# Minibinder design against RbcX

The target is the RbcX chaperonin protein from Cyanophyceae.

Target sequence: MNSKRLASAAAKTLQTYVTFQAVKLIIEQLNETNPSQAIWLRQYATEHPIRDDDEFLSELIGERKDLVFRILTVRAEIADTVLEFLPELVRSNITQANINLRRLMLERLTQTSDISSDSDETSSHPELDAQPERDSQE

Starting binder sequence: DIFRWLLRQLRRALDSGNPEALELLIRILKKVIDLWIFIFNNGGGGDDDSDDVAERAKELIREIEELMAEFRRKFRD

Folding the sequences together gives this model.
């Protein structure tokens, strides 16, 4: 049995966990600011299993690129906070997965469907970016 | 809580290169994720008093506890 294969499987499984926590957090935030979008995303998560997080996010790009950007940002923060004592492999895997999805989103912005130039003018809620919860481990 | 325990055991199993420990820990982690997704999908404010939903959650929790006990028995002793 190849321990490198198992280490990759563990890293992938942990990536799925971090993705789930990010989606859950974002739904909680949307319940505060835009409940109809929270309901929408929860329904999406019921119809598209988060267990297959790469597919979950790839499909979401076509409908809500803004949410994909938020999820990628939040899951990177969760990875740094929750997984920082794990081997670098787990952190790199999430970082590379985020880079790949961001690249795919940029490719779709440069395609012929250029009517939607939602190039995120940073009109996202400041509260979401300014919620660095105190991780003081109290 | 259980997640932090899993992370510690995963680190130890990776350091020691124990593939049987890794495989069992991955299975436990997958079940924990299944439980959280199940609760998320079924516990979001609906009829959580339903015996069916509570029974399914208890089954998942029991399976997780059995796997954790098996892990402790095999690899902490």
């Amino acid at each position: 049995m190849n321990s490198k294969r198992l280490a990759s499987a563990a890293a992938k499984t942990l990536q799925t966990y971090v993705t789930f926590q990010a989606v859950k957090l974002i739904i909680e935030q949307l319940n505060e600011t835009n409940p109809s979008q929270a309901i929408w995303l929860r329904q999406y998560a019921t119809e598209h299993p988060i267990r297959d997080d790469d597919e979950f996010l790839s499909e979401l790009i076509g409908e809500r690129k803004d949410l994909v950007f938020r999820i990628l940002t939040v899951r990177a923060e969760i990875a740094d906070t929750v997984l920082e004592f794990l081997p670098e492999l787990v952190r790199s895997n999430i970082t590379q997965a985020n880079i790949n999805l961001r690249r795919l989103m940029l490719e779709r912005l440069t395609q012929t469907s250029d009517i939607s130039s939602d190039s995120d003018e940073t009109s996202s809620h400041p509260e979401l970016d300014a919620q660095p919860e105190r991780d003081s481990q109290e | 809580d259980i997640f932090r325990w899993l992370l510690r055991q995963l680190r130890r199993a990776l350091d020691s290169g124990n593939p049987e420990a890794l495989e069992l820990l991955i299975r436990i982690l997958k079940k924990v994720i299944d439980l959280w997704i199940f609760i998320f999908n079924n516990g979001g404010g609906g009829d959580d008093d339903s015996d069916d939903v509570a029974e399914r959650a208890k089954e998942l929790i029991r399976e997780i506890e059995e796997l954790m006990a098996e892990f402790r028995r095999k690899f902490r002793d």

All structures and changes in binding described here are computational predictions, and none has been checked by measurement.

## The central face and its flanks

Trial 1 combines Ile33Leu and Ile37Asn in binder helix 2, and predicted affinity is lower than for the starting design, the first incumbent. Ile33 normally rests on target Thr13 and Tyr17, and Ile37 on target Phe20 and Ile50. The mutant cannot be placed reliably on the target. Reshaping one hydrophobic side chain and making the other short and polar may loosen the fit, but the two effects cannot be separated.

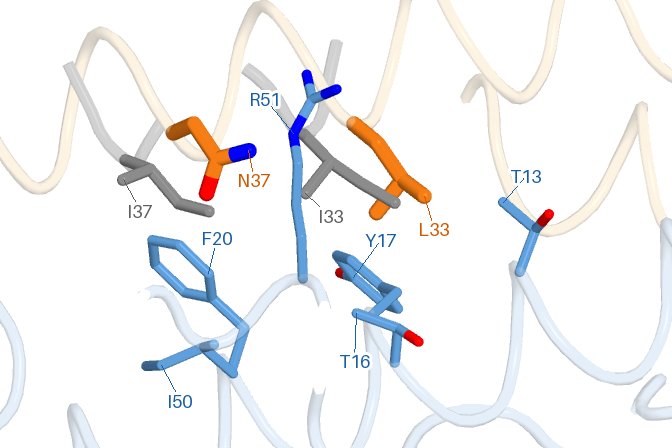
Ile33Leu and Ile37Asn near target Thr13, Tyr17, Phe20 and Ile50, with old side chains in gray, new ones in orange and target residues in blue. Only one of the repeated predictions is pictured each time, with dashes for its possible hydrogen bonds; the text follows the consensus of the predictions, so the two can differ.

Trial 2, Phe3Tyr with Arg11Gly in helix 1, is computed to be unfavorable. In the incumbent, Phe3 sits against target Leu14, Tyr17 and Leu83, while Arg11 lies on target Phe85 and hydrogen-bonds to its backbone. The mutant's binding mode is uncertain. Tyrosine brings a hydroxyl to a largely nonpolar patch, and glycine removes a side chain and tends to destabilize helices, so either could be responsible.

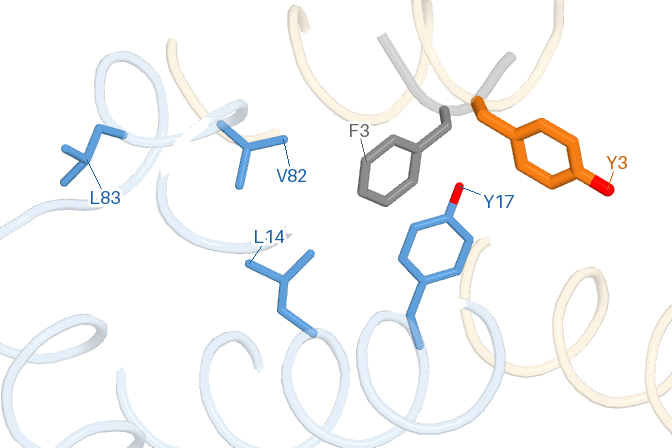
Phe3Tyr beside target Leu14, Tyr17, Val82 and Leu83.

Trial 3 makes Ile37Gln alone and scores level with the incumbent. Glutamine keeps the contact with target Phe20, packs against Pro49 instead of Ile50, and hydrogen-bonds to the backbone of Ile50 and Arg51. Elsewhere, binder Leu7, Val32 and Ile33 pick up target Val82, Tyr17 and Thr16, respectively. The new bonds may only repay the cost of burying a polar group. Ile37 stays.

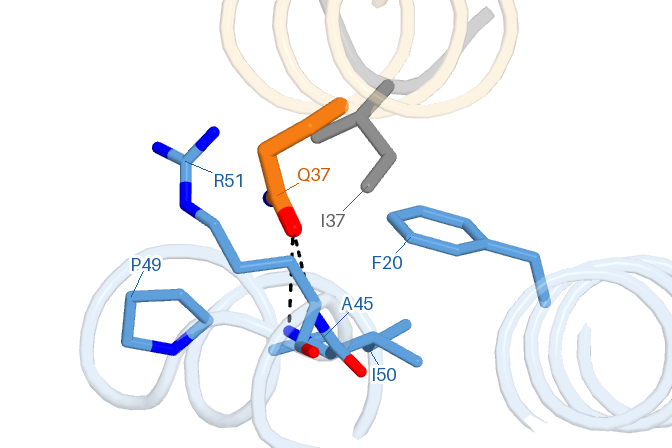
Ile37Gln with target Phe20, Pro49, Ile50 and Arg51.

Trial 4, Leu29Asp in the middle of helix 2, is predicted to diminish binding. Leu29 covers target Thr13 and Leu14, and with aspartate the model finds no dependable arrangement of the complex. A short, charged side chain probably pays heavily to shed its water against this mostly nonpolar surface.

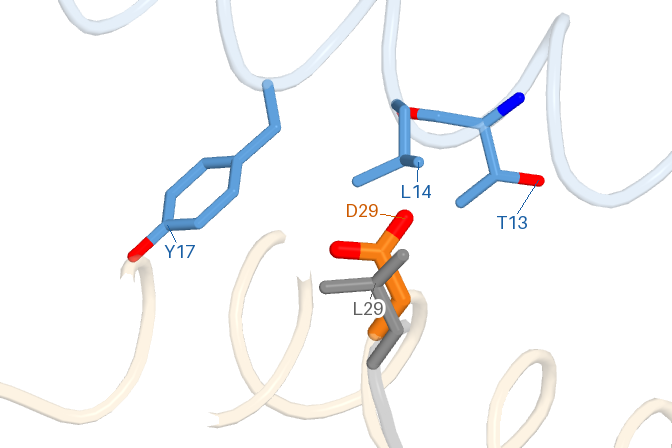
Leu29Asp facing target Thr13, Leu14 and Tyr17.

## The two ends of binder helix 2

Trial 5 introduces Leu22Phe and Glu23Tyr, and the design is less likely to bind, by the model. Leu22 leans on target Leu6, whereas Glu23 only grazes target Met1. The mutant has no well-defined position on the target. Adjacent aromatic rings may crowd the target's N-terminus, though neither is tested alone.

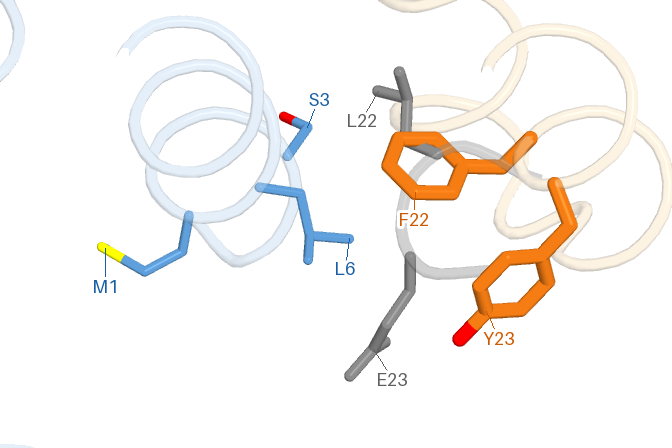
Leu22Phe and Glu23Tyr near target Met1, Ser3 and Leu6.

Trial 6, Phe40Met at the far end of the helix, scores below the incumbent. Phe40 nestles among target Phe20, Lys24, Ile27 and Arg42, and its backbone hydrogen-bonds to Arg42. With methionine, the docking becomes unreliable. Both residues are hydrophobic, which suggests that this site depends on the breadth and rigidity of the ring.

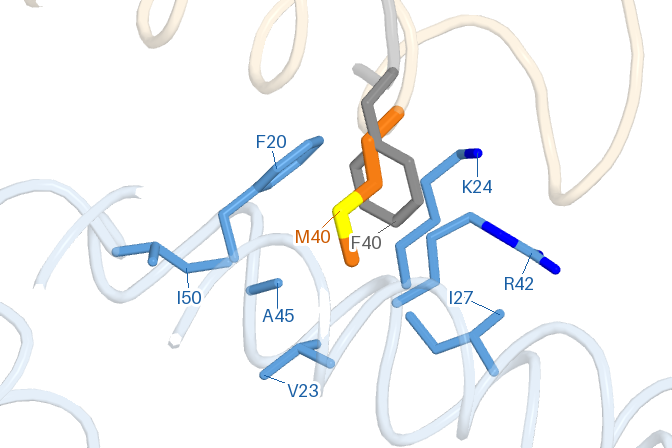
Phe40Met among target Phe20, Lys24, Ile27 and Arg42.

In trial 7, Pro19Val and Leu29Ser together give a lower predicted affinity. Pro19, at the start of helix 2, touches target Met1, and Leu29 lies over target Thr13 and Leu14. No trustworthy complex emerges. Serine, like aspartate, would leave the leucine's patch poorly covered, but valine may share the blame.

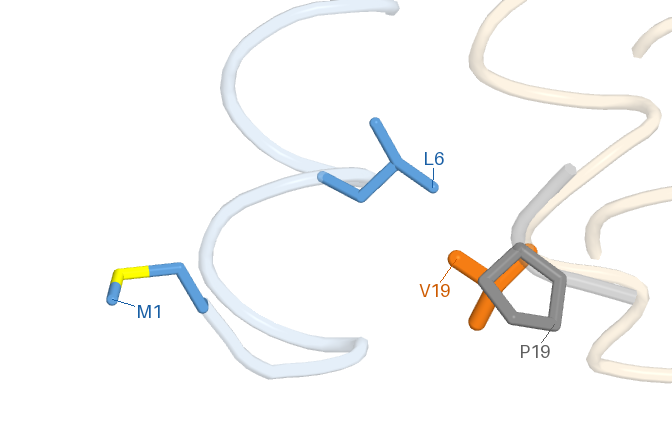
Pro19Val beside target Met1 and Leu6.

Trial 8 makes Pro19Asn, which is predicted to boost binding greatly. Where proline touches target Met1, asparagine settles against Ser3 and Leu6. The contact thus moves from the tip of the chain onto the target's first helix, plausibly a steadier surface, and the amide suits a partly exposed spot beside a serine. This design becomes the incumbent.

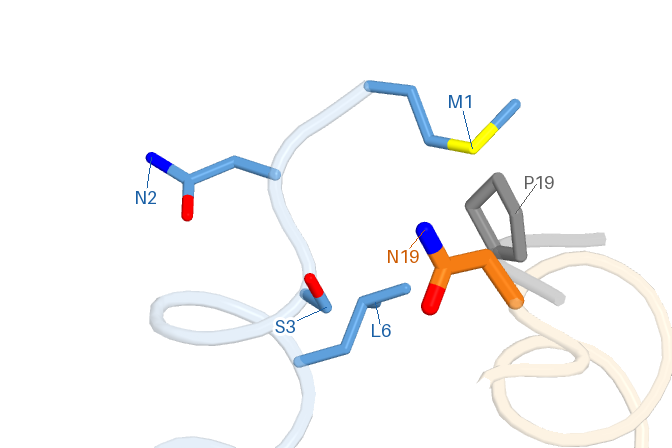
Pro19Asn with target Met1, Asn2, Ser3 and Leu6.

## Around target Arg51, Phe85 and Tyr17

Trial 9, Asp34Gln in helix 2, is computed to be strongly unfavorable. Asp34 forms a salt bridge with Arg51 in a target loop, whereas glutamine makes no lasting contact with the target. The negative charge seems to be what matters, since a neutral amide does not stand in for it.

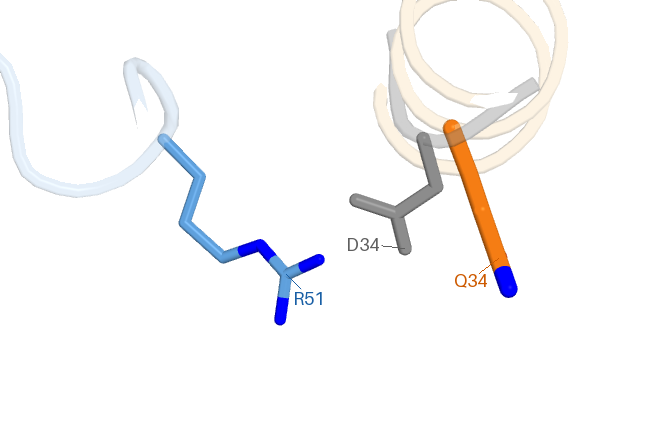
Asp34Gln opposite target Arg51.

Trial 10, Arg4His in helix 1, leaves predicted affinity essentially unchanged. Arg4 merely brushes target Phe85, and histidine has no persistent partner. Binder Leu7 also loses touch with target Leu86. These peripheral contacts appear to count for little, and Arg4 is retained.

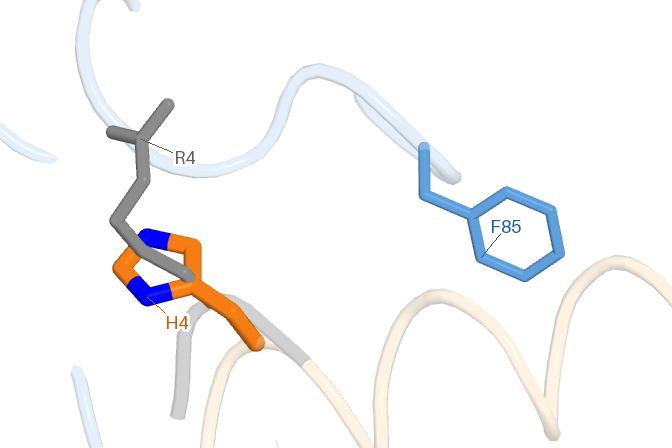
Arg4His near target Phe85.

Trial 11 pairs Arg4Phe with Ile37Val and scores far below the incumbent. Phe4 packs against target Phe85, and binder Arg11 gains a hydrogen bond to the backbone of target Glu84. However, Ile37 in this incumbent reaches target Phe20, Ile50 and Arg51, and the shorter valine keeps only Phe20. Losing hold of that loop is a plausible cause, although a cost from Phe4 cannot be excluded.

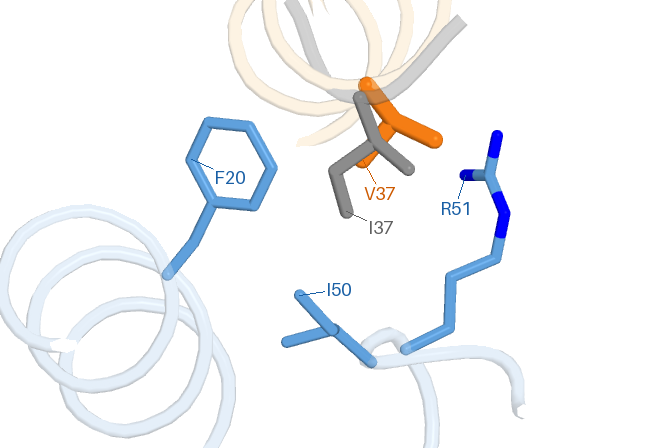
Ile37Val with target Phe20, Ile50 and Arg51.

With Trp36Glu in helix 2, trial 12 has a much higher predicted affinity. Tryptophan only packs against target Phe20. Glutamate preserves that contact while hydrogen-bonding to target Tyr17 and Gln21 and forming a salt bridge with Lys24. Binder Phe40 also gains target Ala45, and Ile33 loses target Thr13. The carboxylate apparently makes use of polar groups around Phe20 that the large ring leaves unpaired. The mutation joins Pro19Asn in the new incumbent.

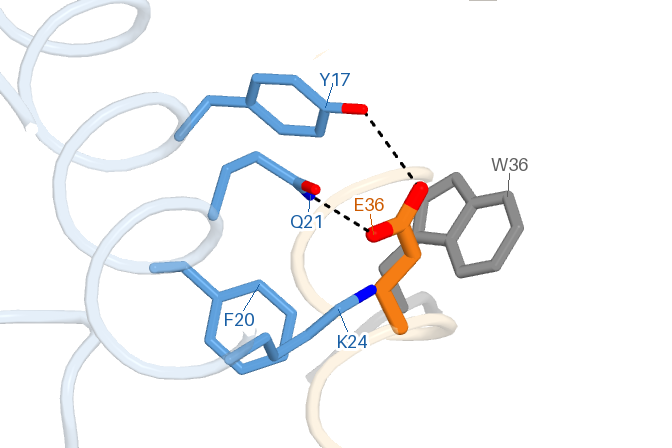
Trp36Glu among target Tyr17, Phe20, Gln21 and Lys24.

Trial 13, Phe3Asn in helix 1, makes the design less likely to bind, by the model. Phenylalanine's packing against target Leu14 and Tyr17 gives way to a hydrogen bond with Tyr17, and binder Leu29 now also touches that tyrosine. The bond does not seem to make up for the lost nonpolar cover, so Phe3 stays.

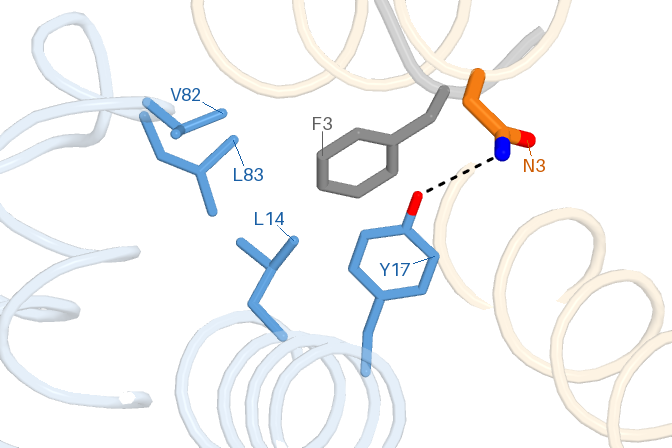
Phe3Asn beside target Leu14, Tyr17, Val82 and Leu83.

## The rim and outlying positions

Trial 14 combines Asp15Ala in helix 1 with Asn41Leu in helix 2, and is computed to be favorable. Neither residue at position 15 engages the target steadily. Asn41 skims target Ala45 and Thr46, whereas leucine packs against Ala45. Meanwhile, binder Phe40 gives up Ala45, and Glu36 loses its salt bridge to target Lys24. Leucine's nonpolar contact may explain the gain, but alanine could also help by stabilizing its helix. Both mutations pass into the incumbent.

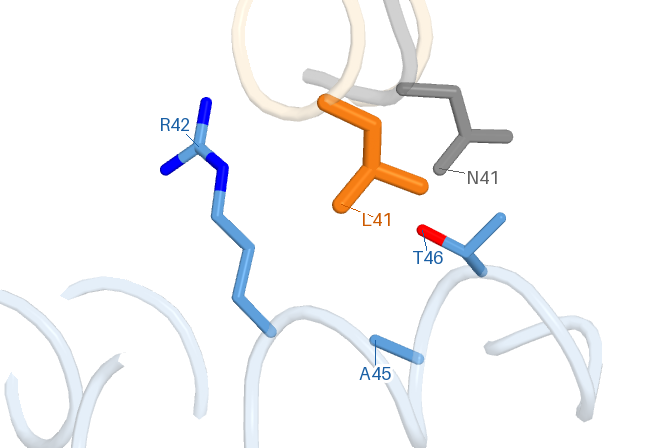
Asn41Leu near target Arg42, Ala45 and Thr46.

Trial 15 tests Ile37Gln on this newer incumbent, and the mutation is computed to be neutral. Glutamine retains target Phe20 and Ile50 and adds a hydrogen bond to the Ile50 backbone. Binder Lys30 gains target Thr13, while Ile26 loses target Leu6. As in trial 3, reaching the target loop seems to matter more than whether the side chain is polar. Ile37 is kept.

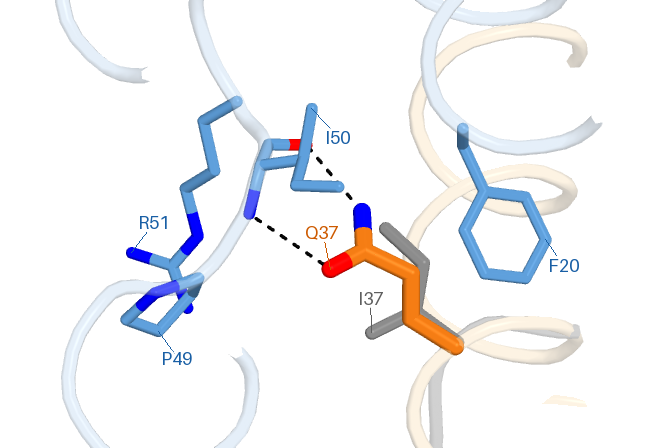
Ile37Gln alongside target Phe20, Pro49, Ile50 and Arg51.

Trial 16, Leu14Gln in helix 1 with Ile61Glu in helix 3, is predicted to diminish binding. Binder Leu14 rests on target Ala7, which glutamine hardly reaches. Position 61 has no stable target contact before or after. The weakened packing may account for the result, or replacing a hydrophobic residue with a charged one in helix 3 may disturb the binder's own fold.

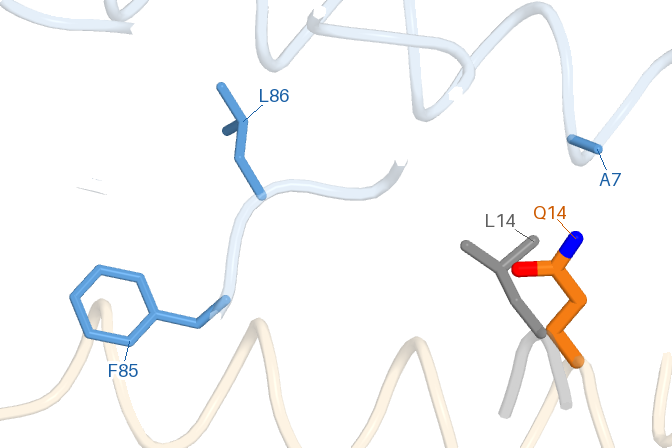
Leu14Gln with target Ala7, Phe85 and Leu86.

Trial 17, Arg76Gly in the binder's C-terminal tail, scores about the same as the incumbent. Neither residue holds on to the target, as fits a position away from the interface. A backbone hydrogen bond appears between binder Leu41 and target Arg42, with no evident benefit, and the mutation is not adopted.

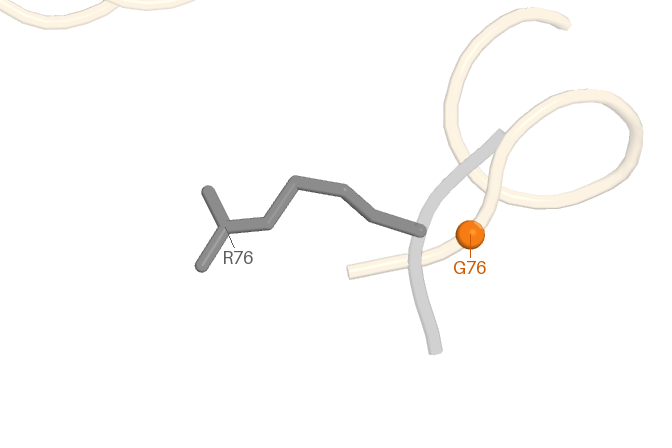
Arg76Gly, with no target residue close enough to be drawn.

Trial 18 makes Leu14Ser and Ile37Val, and predicted affinity is lower. Serine loses the leucine's contact with target Ala7, and valine keeps target Phe20 but falls short of Ile50. Each echoes an earlier loss of packing, yet both positions change alongside another mutation in all those trials, so their separate costs remain unknown.

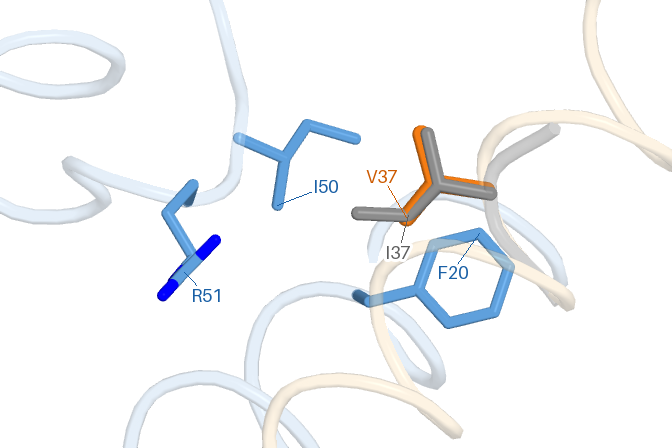
Ile37Val near target Phe20, Ile50 and Arg51.

## The whole interface

The best design overall comes from trial 14 and carries Asp15Ala, Pro19Asn, Trp36Glu and Asn41Leu. It scores far above the starting design, and its interface is modelled with confidence.

Final binder sequence: DIFRWLLRQLRRALASGNNEALELLIRILKKVIDLEIFIFLNGGGGDDDSDDVAERAKELIREIEELMAEFRRKFRD

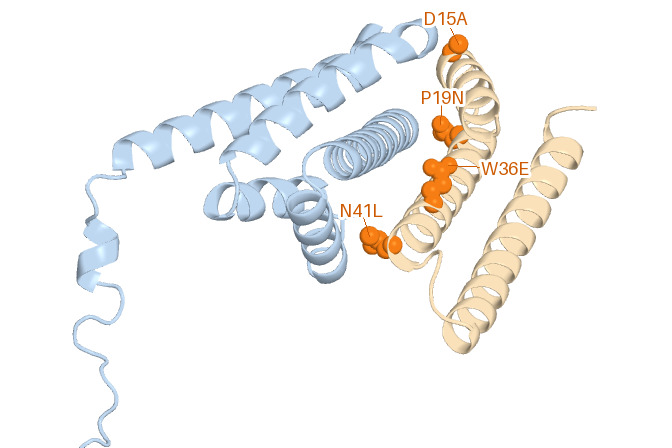
The final complex, with the target in pale blue, the binder in pale orange and side chains that differ from the start as orange spheres.

The predictions favor a hydrophobic strip along the target's first helix, from Leu6 to Phe20, supplied by binder Leu22, Ile26, Leu29 and Ile33 and flanked by Phe3, Leu7, Leu10 and Leu14. Single mutations support a large nonpolar residue at position 3, leucine at 29 and an aromatic ring at 40, against target Phe20, Lys24 and Ile27. Position 37 appears to need the reach to touch the loop around target Ile50, which isoleucine and glutamine both have. Leucine at 41, against target Ala45, and Arg11, against target Glu84 and Phe85, are supported only by paired mutations.

At the edges, the predictions favor well-matched polar residues. Asn19 hydrogen-bonds to target Ser3 in the final model, and Glu36 to target Tyr17 and Gln21. Aspartate is strongly preferred over glutamine at 34, although its salt bridge to target Arg51 is not among the final model's steady contacts.

The changes to avoid, by these predictions, are putting short polar or charged residues in the hydrophobic strip, giving up the ring at 3 or 40, and neutralizing position 34. Shortening position 14 or 37 and adding bulk at 22 and 23 also look risky, though the evidence is less direct.